# Notebook: nanobody variants against a Prolixibacteraceae helicase

The target was a superfamily II DNA or RNA helicase from Prolixibacteraceae, and the sequence used may be only one domain of it. The binder was a nanobody, and both chains are numbered sequentially as shown.

Target sequence: MKDDNGWEIVSTYSTKEAVDDGFLVKVDSKASEEAGIKFPVYLTRAAWDKYVEVPKGMEQLQNVSGRLWDVLYMFAFHARNVSSNFLQYDFISYLPDEGNWEPNEKLETPENRLNRLVTLKAVIQAQDFDDPSPAIFIMKPNED

Starting design: EVQLVESGGGLVQAGGSLRLSCVASGITFGNGLNAWYRQPPGNERDWVATILGTTTWYADSVKGRFTVSRDNAKNTLYLQMNSLEPEDTATYYCWDNKENIWGQGTLVTVSS

Here is the predicted structure of the unmutated complex.
């Protein structure tokens, strides 16, 4: 049977396809469990590349695991009192001061131009078409 | 002290119904994120149902038969289980996201 839109299942774009195509990054379950998150976590490529990948030139100060933990921990902290499937939250990201500011970013303090207060969006929804269990999708606020 | 206490388990014939309760103390469920899990004998803990605000999610194996709900006046999470099957035999656990805490579990046994 077709869904309410009258289209066949094969025309839908799945979470698995998005991960395979590189539009989503599935977070390793050890990292999410360490942050206290009981559900699978996905980041959009855009959020991963900016806030989890180590910026060029910062390799001596930062690593992927620490940056990922900051994203996940602050989600878990703000999600303690979540009451809907949608959440925005802030965390501090260490980023080079090179004019690459986005609308969801602002100075945390004027004295340290490398610390940005970053707003992210999280959506809690079914993991995939064939997996109704909840999962968490973290992205920049202007993404779908 | 924060606690979750499940009750309502027992022995039931296939096709029967049970209602599980989970009473919270030290926290308020409110419109938060809560879930039921179950652990069949000799197996890992499996997800059953989740509630967040008014939104609910169910495992395929229980959809249409089980209903999760919450009564905030009693600070109680419920799992209504209908059309029970022997495969539903498990210890059922309540979970709360706010404190990342489990109850002690309540045993449900469904006989043929």
């Amino acid at each position: 049977m077709k869904d309410d839109n009258g289209w066949e299942i094969v025309s839908t774009y799945s979470t698995k396809e998005a991960v395979d195509d590189g539009f989503l990054v599935k977070v390793d379950s050890k990292a999410s469990e360490e942050a206290g998150i009981k559900f699978p976590v996905y980041l959009t490529r855009a959020a991963w590349d900016k806030y989890v990948e180590v910026p060029k030139g910062m390799e001596q100060l930062q690593n992927v695991s620490g940056r990922l933990w900051d994203v996940l921990y602050m989600f878990a902290f703000h999600a303690r009192n979540v009451s809907s499937n949608f959440l925005q939250y802030d965390f501090i990201s260490y980023l080079p001061d090179e004019g690459n500011w986005e609308p969801n970013e602002k100075l945390e303090t004027p004295e340290n131009r490398l610390n940005r207060l970053v707003t992210l969006k999280a959506v809690i929804q079914a993991q995939d078409f064939d997996d109704p269990s909840p999962a968490i999708f973290i992205m920049k606020p202007n993404e779908d | 002290e924060v606690q979750l206490v499940e009750s309502g388990g027992g022995l039931v014939q296939a096709g029967g119904s049970l209602r599980l309760s989970c009473v919270a103390s030290g926290i308020t469920f409110g419109n938060g994120l809560n879930a039921w899990y179950r652990q069949p004998p000799g197996n890992e803990r499996d997800w059953v149902a989740t509630i967040l605000g008014t939104t609910t999610w169910y495992a395929d194996s229980v959809k249409g038969r089980f209903t999760v709900s919450r009564d905030n006046a009693k600070n109680t999470l419920y799992l209504q289980m209908n059309s029970l099957e022997p495969e539903d035999t498990a210890t059922y656990y309540c979970w709360d996201n706010k404190e990342n805490i489990w109850g002690q579990g309540t045993l449900v046994t469904v006989s043929s």

Every structure and every binding effect described here was computed, not measured.

## Leu33→Gln + Tyr58→Lys

With Gln at position 33 in CDR1 and Lys at position 58 in CDR2, this variant was a far poorer predicted binder than the incumbent, the best design so far, which at this point was the starting design. The incumbent stayed in place. Its Leu33 had rested against the target's Phe39, while Tyr58 made only slight contact with the target's Pro132. After the two swaps, neither new side chain could be placed reliably. A likely reason is that polar Gln is a weaker partner than Leu for an aromatic ring, though the pair of swaps leaves the blame unassigned.

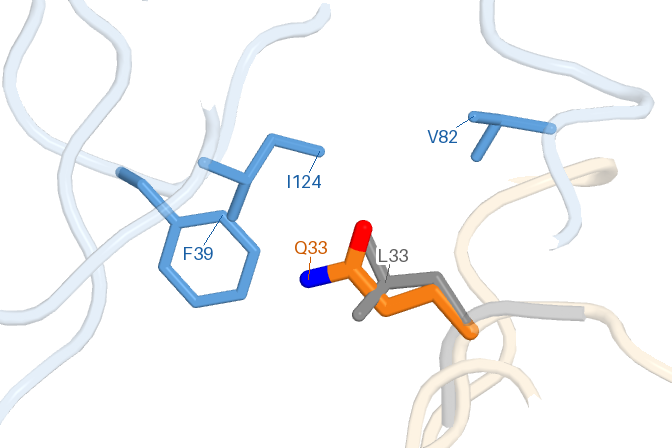
Leu33→Gln in close-up, laid onto the earlier design's pose, with the old side chain in gray, the new one in orange and the target's Phe39, Val82 and Ile124 in blue. Here and below, any dashes link polar atoms that lie close in one sampled model; the description keeps to bonds found in a majority of the models.

## Trp95→Leu

Trading Trp95 in CDR3 for Leu made a far poorer predicted binder, and the incumbent kept its Trp. That residue had covered two neighbors on the target, Lys38 and Phe39. Leu is also hydrophobic, but it is smaller and has no aromatic ring, and the model gave it no dependable position. The loss probably reflects the missing size and aromatic surface, since greasiness alone was evidently not enough here.

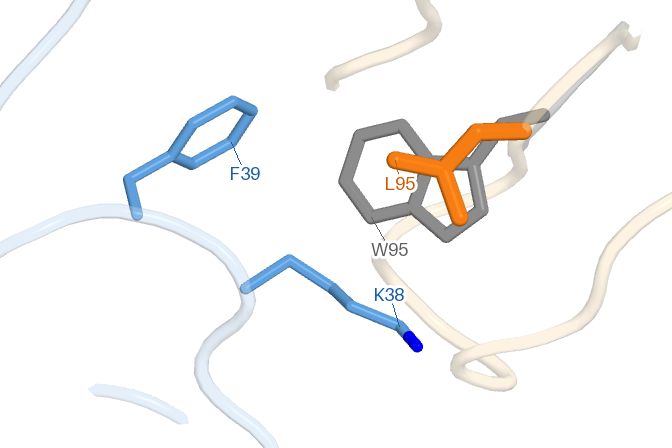
Trp95→Leu in close-up, with the target's Lys38 and Phe39.

## Gly32→Pro + Leu52→Ser

This variant placed Pro at position 32 in CDR1 and Ser at position 52 in CDR2. It was a much poorer predicted binder, so both swaps were dropped. In the incumbent, Leu52 lay against a run of target residues, Val82, Ser83, Ser84 and Asn85, while Gly32 just grazed Val82. Neither replacement had a trustworthy placement. Ser is small and polar, so it probably gave up much of the contact surface that Leu had supplied. Pro also stiffens a chain where Gly leaves it flexible, and the two effects cannot be separated.

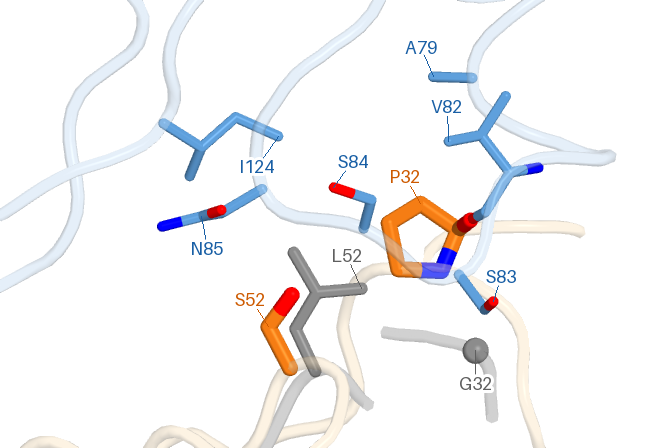
Gly32→Pro and Leu52→Ser in close-up, with the target's Ala79, Val82, Ser83, Ser84, Asn85 and Ile124.

## Asn97→Leu

Replacing Asn97 in CDR3 with Leu gave a poorer predicted binder, by a plain margin rather than a large one. The incumbent was retained. The side chain of Asn97 had formed a hydrogen bond to the backbone of the target's Ala79. Leu cannot form a side-chain hydrogen bond, and its own contacts could not be predicted with confidence. Losing that bond is the simplest explanation.

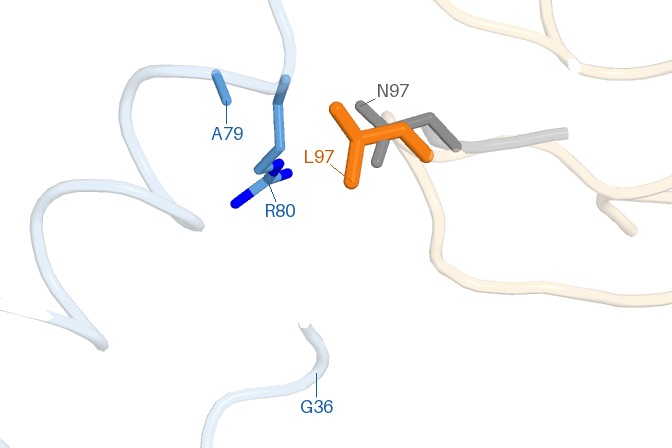
Asn97→Leu in close-up, with the target's Gly36, Ala79 and Arg80.

## Leu33→Pro

Here position 33 was changed by itself, from Leu to Pro, and the result was a far poorer predicted binder. Leu33 therefore stayed, still set against the target's Phe39. The model offered no reliable arrangement for Pro33. Pro is nonpolar, so polarity cannot be the problem this time; its smaller side chain and rigid backbone are more likely causes.

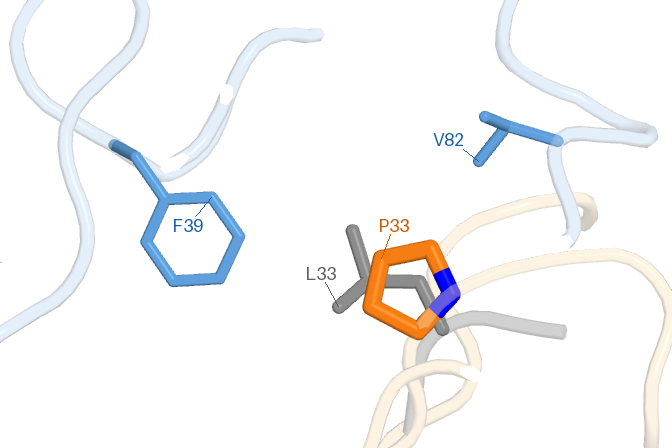
Leu33→Pro in close-up, laid onto the earlier design's pose, with the target's Phe39 and Val82.

## Lys98→Gln

Gln in place of Lys98, in CDR3, was neither a better nor a poorer predicted binder to any meaningful degree. The incumbent was not replaced, so Lys98 remained. Before and after the swap, the residue's backbone made a hydrogen bond to the target's Arg80. Because that bond comes from the backbone, it did not depend on the side chain, which probably explains why losing the positive charge mattered so little.

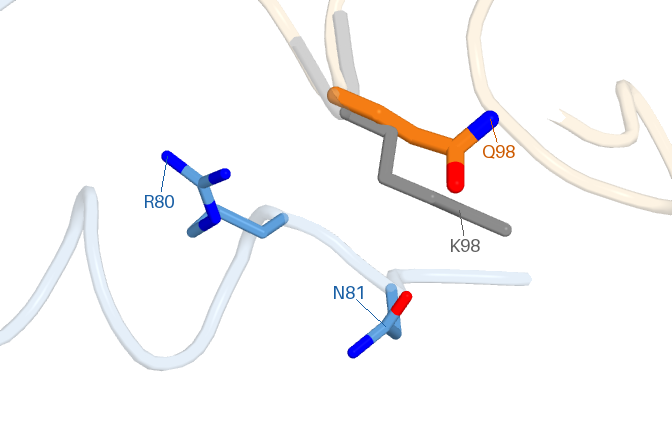
Lys98→Gln in close-up, with the target's Arg80 and Asn81.

## Leu52→Arg + Asn100→Arg

Two Arg residues entered together, one at position 52 in CDR2 and one at position 100 in CDR3. The variant was a far poorer predicted binder and was set aside. Leu52 had been pressed against the target's Val82, Ser83, Ser84 and Asn85, and Asn100 had lightly touched Gly36 and Lys38. No firm contacts were predicted for either Arg. One plausible contribution is repulsion between Arg100 and the target's Lys38, both positively charged, but this variant could not show how much each swap cost.

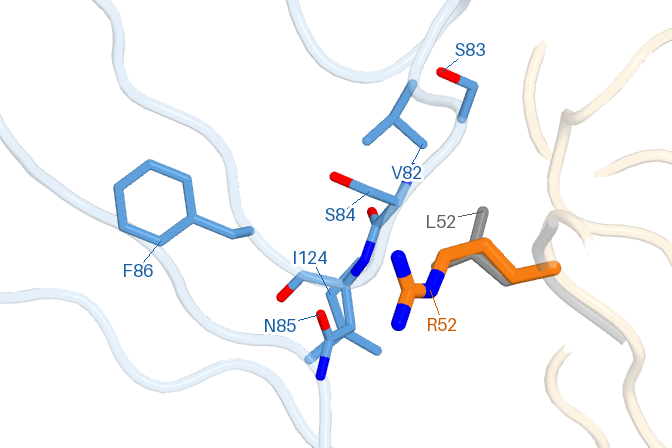
Leu52→Arg in close-up, laid onto the earlier design's pose, with the target's Val82, Ser83, Ser84, Asn85, Phe86 and Ile124.

## Leu33→Trp

Position 33 came up again, this time with Trp in place of Leu, and the variant was a better predicted binder. It became the new incumbent. Leu33 had met only the target's Phe39. Trp33 kept that contact and added Val82 and Ile124. The gain probably comes from a larger aromatic side chain covering more of a hydrophobic patch, which also fits the failure of Pro and of the Gln-containing variant at this position.

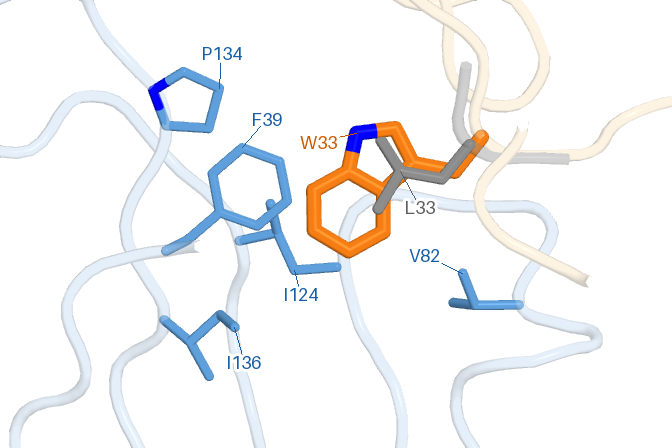
Leu33→Trp in close-up, with the target's Phe39, Val82, Ile124, Pro134 and Ile136.

## Asn31→Phe

Next to the new Trp33, Asn31 in CDR1 was swapped for Phe. This made a far poorer predicted binder, and Asn31 was kept. Asn31 had made only light contact with the target's Val82 and Ser83, and Phe31 had no well-defined place in the model. A bulky, greasy ring is probably a poor match for the polar Ser83, even though a large aromatic residue had helped only two positions away.

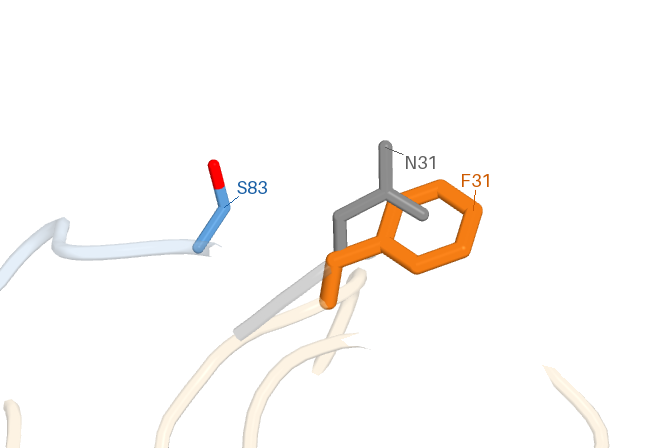
Asn31→Phe in close-up, with the target's Ser83.

## Asn100→Arg

Arg at position 100 was now tested alone, and it was a far poorer predicted binder than the incumbent, which held on to Asn100. In that design, Asn100 sat against the target's Lys38. Arg100 could not be positioned with any certainty. Like charges repel, so placing Arg beside Lys38 is a reasonable explanation. The result also shows that this swap was harmful without any change at position 52.

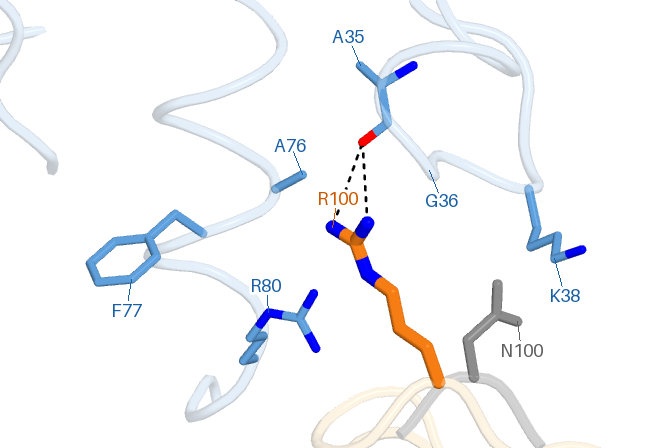
Asn100→Arg in close-up, with the target's Ala35, Gly36, Lys38, Ala76, Phe77 and Arg80.

## Asn31→Gly + Gly32→Arg

These neighboring CDR1 swaps removed a side chain at position 31 and added a long, charged one at position 32. Together they made a much poorer predicted binder, and neither was carried forward. Asn31 had brushed the target's Val82 and Ser83, and Gly32 had touched Val82 slightly. Both contacts became uncertain. Arg32 brings bulk and positive charge close to a hydrophobic Val, which may be the larger problem, but the loss of Asn31 could also have contributed.

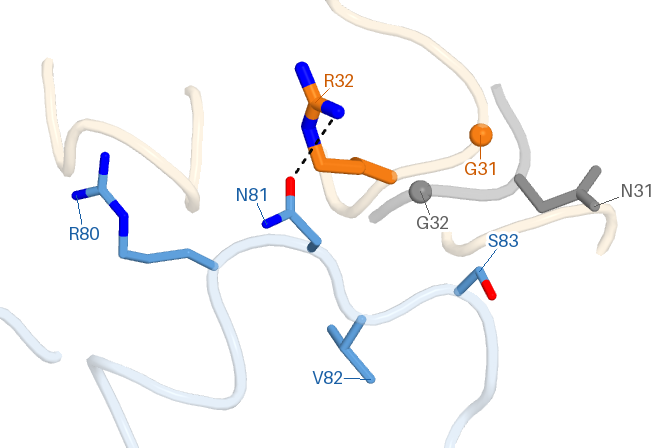
Asn31→Gly and Gly32→Arg in close-up, with the target's Arg80, Asn81, Val82 and Ser83.

## Gly53→Glu

Putting Glu at position 53 in CDR2 yielded a far poorer predicted binder, so Gly53 stayed. The Gly had only skimmed the target's Ser83, and the model could not settle on contacts for Glu53. Gly has no side chain, whereas Glu adds both length and negative charge. The likeliest difficulty is lack of room where the two chains already come close.

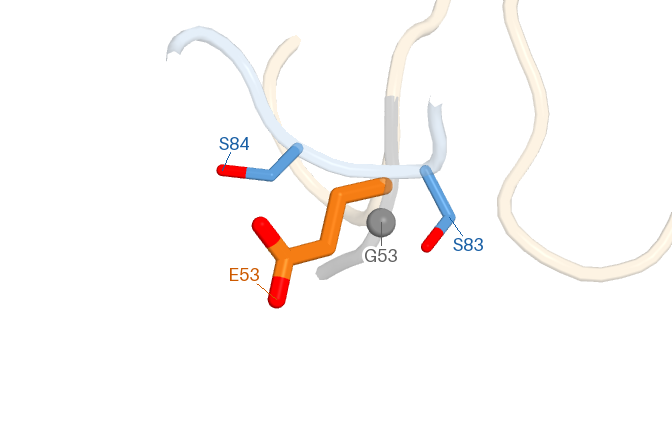
Gly53→Glu in close-up, with the target's Ser83 and Ser84.

## Gly32→Val + Leu52→Val

Val was introduced at positions 32 and 52 at once, and the variant was a far poorer predicted binder. The incumbent again kept Gly32 and Leu52. This time the new contacts were resolved. Val32 reached the target's Asn81, Thr55 gained Asn85, and Trp57 gained Gln125. Val52, however, kept only Ser84 and Asn85, whereas Leu52 had also met Val82, Ser83 and Ile124. Val is shorter than Leu, so the lost hydrophobic contact probably outweighed the gains, although Val32 may have done harm of its own.

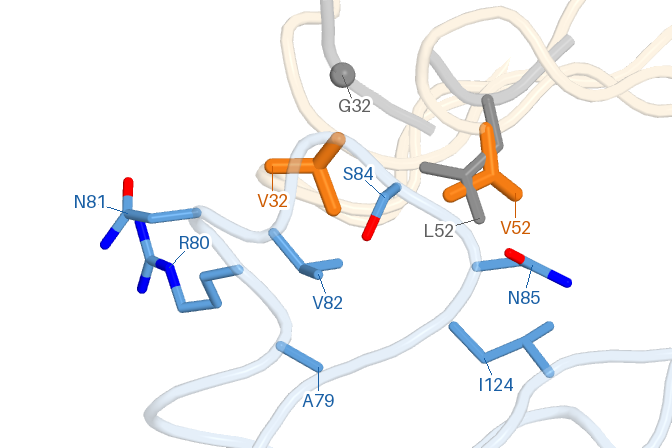
Gly32→Val and Leu52→Val in close-up, with the target's Ala79, Arg80, Asn81, Val82, Ser84, Asn85 and Ile124.

## Lys98→Glu + Glu99→Gln

This pair moved the acidic residue in CDR3 from position 99 to position 98. The variant was a far poorer predicted binder, and the original pair remained. Glu99 had formed a salt bridge with the target's Arg80, while Lys98 had lain against Arg80 and bonded to it through its backbone. None of this could be confidently recovered after the swaps. Neutral Gln99 cannot form a salt bridge, and a negative charge one position earlier apparently did not make up for it.

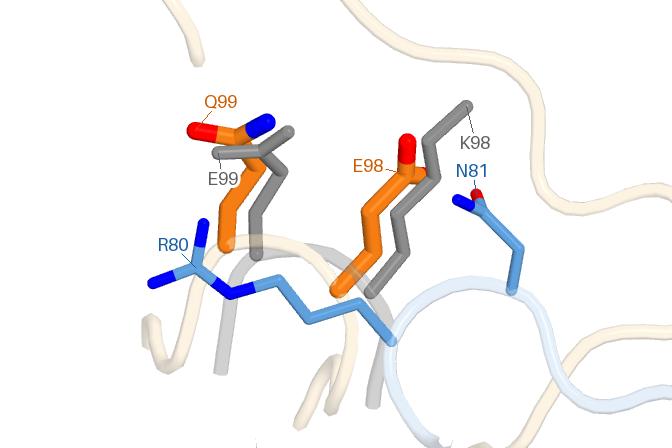
Lys98→Glu and Glu99→Gln in close-up, with the target's Arg80 and Asn81.

## Leu52→Ile + Lys98→Gln

With Ile at position 52 and Gln at position 98, the variant was a far better predicted binder, and it became the incumbent. The contacts do not explain so large a gain. Ile52 kept Ser84, Asn85 and Ile124 but gave up Val82 and Ser83, Gln98 only grazed Arg80 and Asn81, and Trp57 picked up Gln125, a gain also seen in the failed double-Val variant. Lys98→Gln had made little difference alone, which hints that Ile52 mattered more. That earlier test, however, was made before Trp33 arrived, and Ile52 was never tried alone.

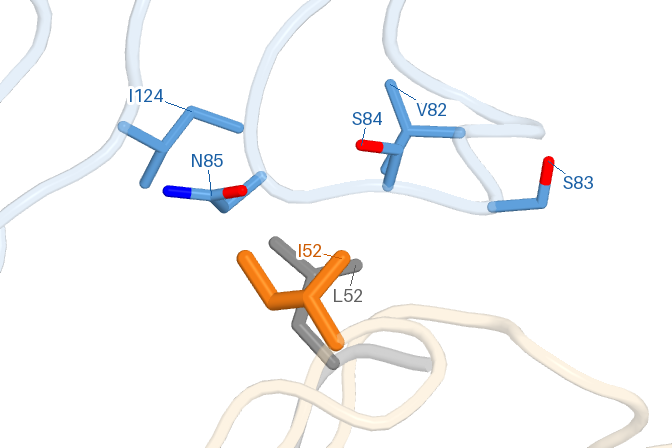
Leu52→Ile in close-up, with the target's Val82, Ser83, Ser84, Asn85 and Ile124.

## Asn100→Asp

Asp at position 100 made a better predicted binder and was carried forward as part of the new incumbent. Asn100 had rested against the target's Lys38; Asp100 formed a salt bridge with it. Asn and Asp are nearly the same size, so the added negative charge is the natural explanation. It is also consistent with the poor showing of positively charged Arg at the same position.

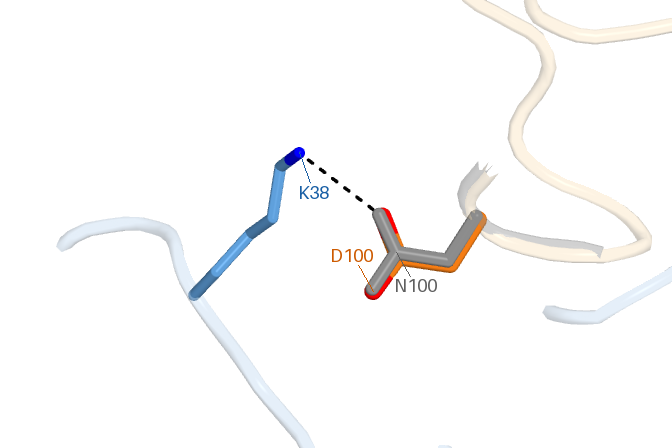
Asn100→Asp in close-up, with the target's Lys38.

## Trp33→Leu + Thr50→Glu

This variant returned position 33 to its original Leu and placed Glu at position 50 in CDR2. It was a far poorer predicted binder, so Trp33 and Thr50 were kept. Trp33 had covered the target's Phe39, Val82 and Ile124, and Thr50 had lightly touched Pro134. Neither replacement could be located reliably. Less hydrophobic cover at position 33 and a charge facing nonpolar Pro134 could each have hurt, and their shares remain unknown.

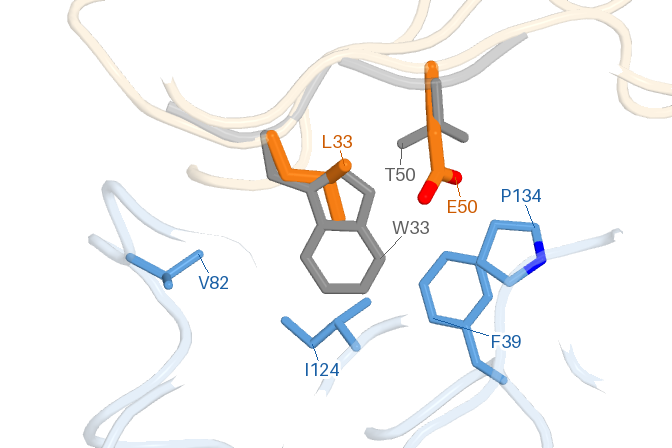
Trp33→Leu and Thr50→Glu in close-up, laid onto the earlier design's pose, with the target's Phe39, Val82, Ile124 and Pro134.

## Thr55→Asn + Ala59→Trp

Asn at position 55 and Trp at position 59, both in CDR2, produced a far poorer predicted binder. The incumbent was left unchanged. Asn55 stayed against the target's Asn85, just as Thr55 had, and Trp59 made fuller contact with Pro132 than Ala59 had. Elsewhere, the side chain of Asn97 lost its hydrogen bond to the backbone of Arg80. That loss may have contributed, but the contacts alone do not account for a drop of this size.

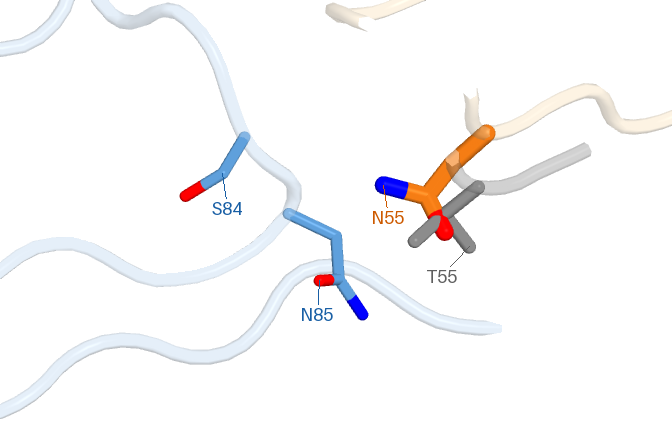
Thr55→Asn in close-up, with the target's Ser84 and Asn85.

## The final design

The overall best was the incumbent carrying Leu33→Trp, Leu52→Ile, Lys98→Gln and Asn100→Asp. It was a far better predicted binder than the starting design.

Final design: EVQLVESGGGLVQAGGSLRLSCVASGITFGNGWNAWYRQPPGNERDWVATIIGTTTWYADSVKGRFTVSRDNAKNTLYLQMNSLEPEDTATYYCWDNQEDIWGQGTLVTVSS

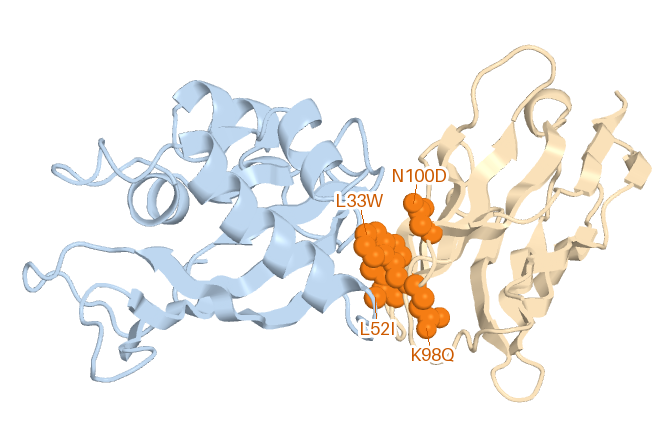
The whole final complex, with the target in pale blue, the binder in pale orange and the side chains that differ from the start shown as orange spheres.

## What this target wants from a binder

The predictions favored a hydrophobic center flanked by well-placed charges. At position 33, a large aromatic side chain was favored: Trp covered the target's Phe39, Val82 and Ile124, and improved on Leu. Pro failed there alone, and Gln failed in company. Trp95 was also favored over Leu, against Lys38 and Phe39. Trp47 and Trp57 covered the stretch around Pro132 and Pro134 in the final model, but neither was ever varied, so their importance is only suggested.

Position 52 appeared to want a mid-sized hydrophobic residue. Leu served, and Ile was part of the largest gain. Ser, Arg and Val all appeared in much poorer variants, but always beside another swap, so the preference is likely rather than proven.

In CDR3, the predictions favored matching charge to the target. Asp100 suited Lys38, and Arg100 did not. Glu99 paired with Arg80, and the one variant lacking it fared badly, though position 98 changed as well. At position 98, Gln was tolerated, with the backbone able to bond to Arg80. Asn97 was favored for its side-chain hydrogen bonds to the target's backbone.

Where the binder ran close to Val82 and Ser83, small or polar residues were the safer choice. Phe31 and Glu53 each failed alone, and every replacement of Gly32 appeared in a much poorer pair. The predictions therefore advise against adding bulk at these positions, against placing positive charge beside Lys38, and against assuming that one more contact means a better binder.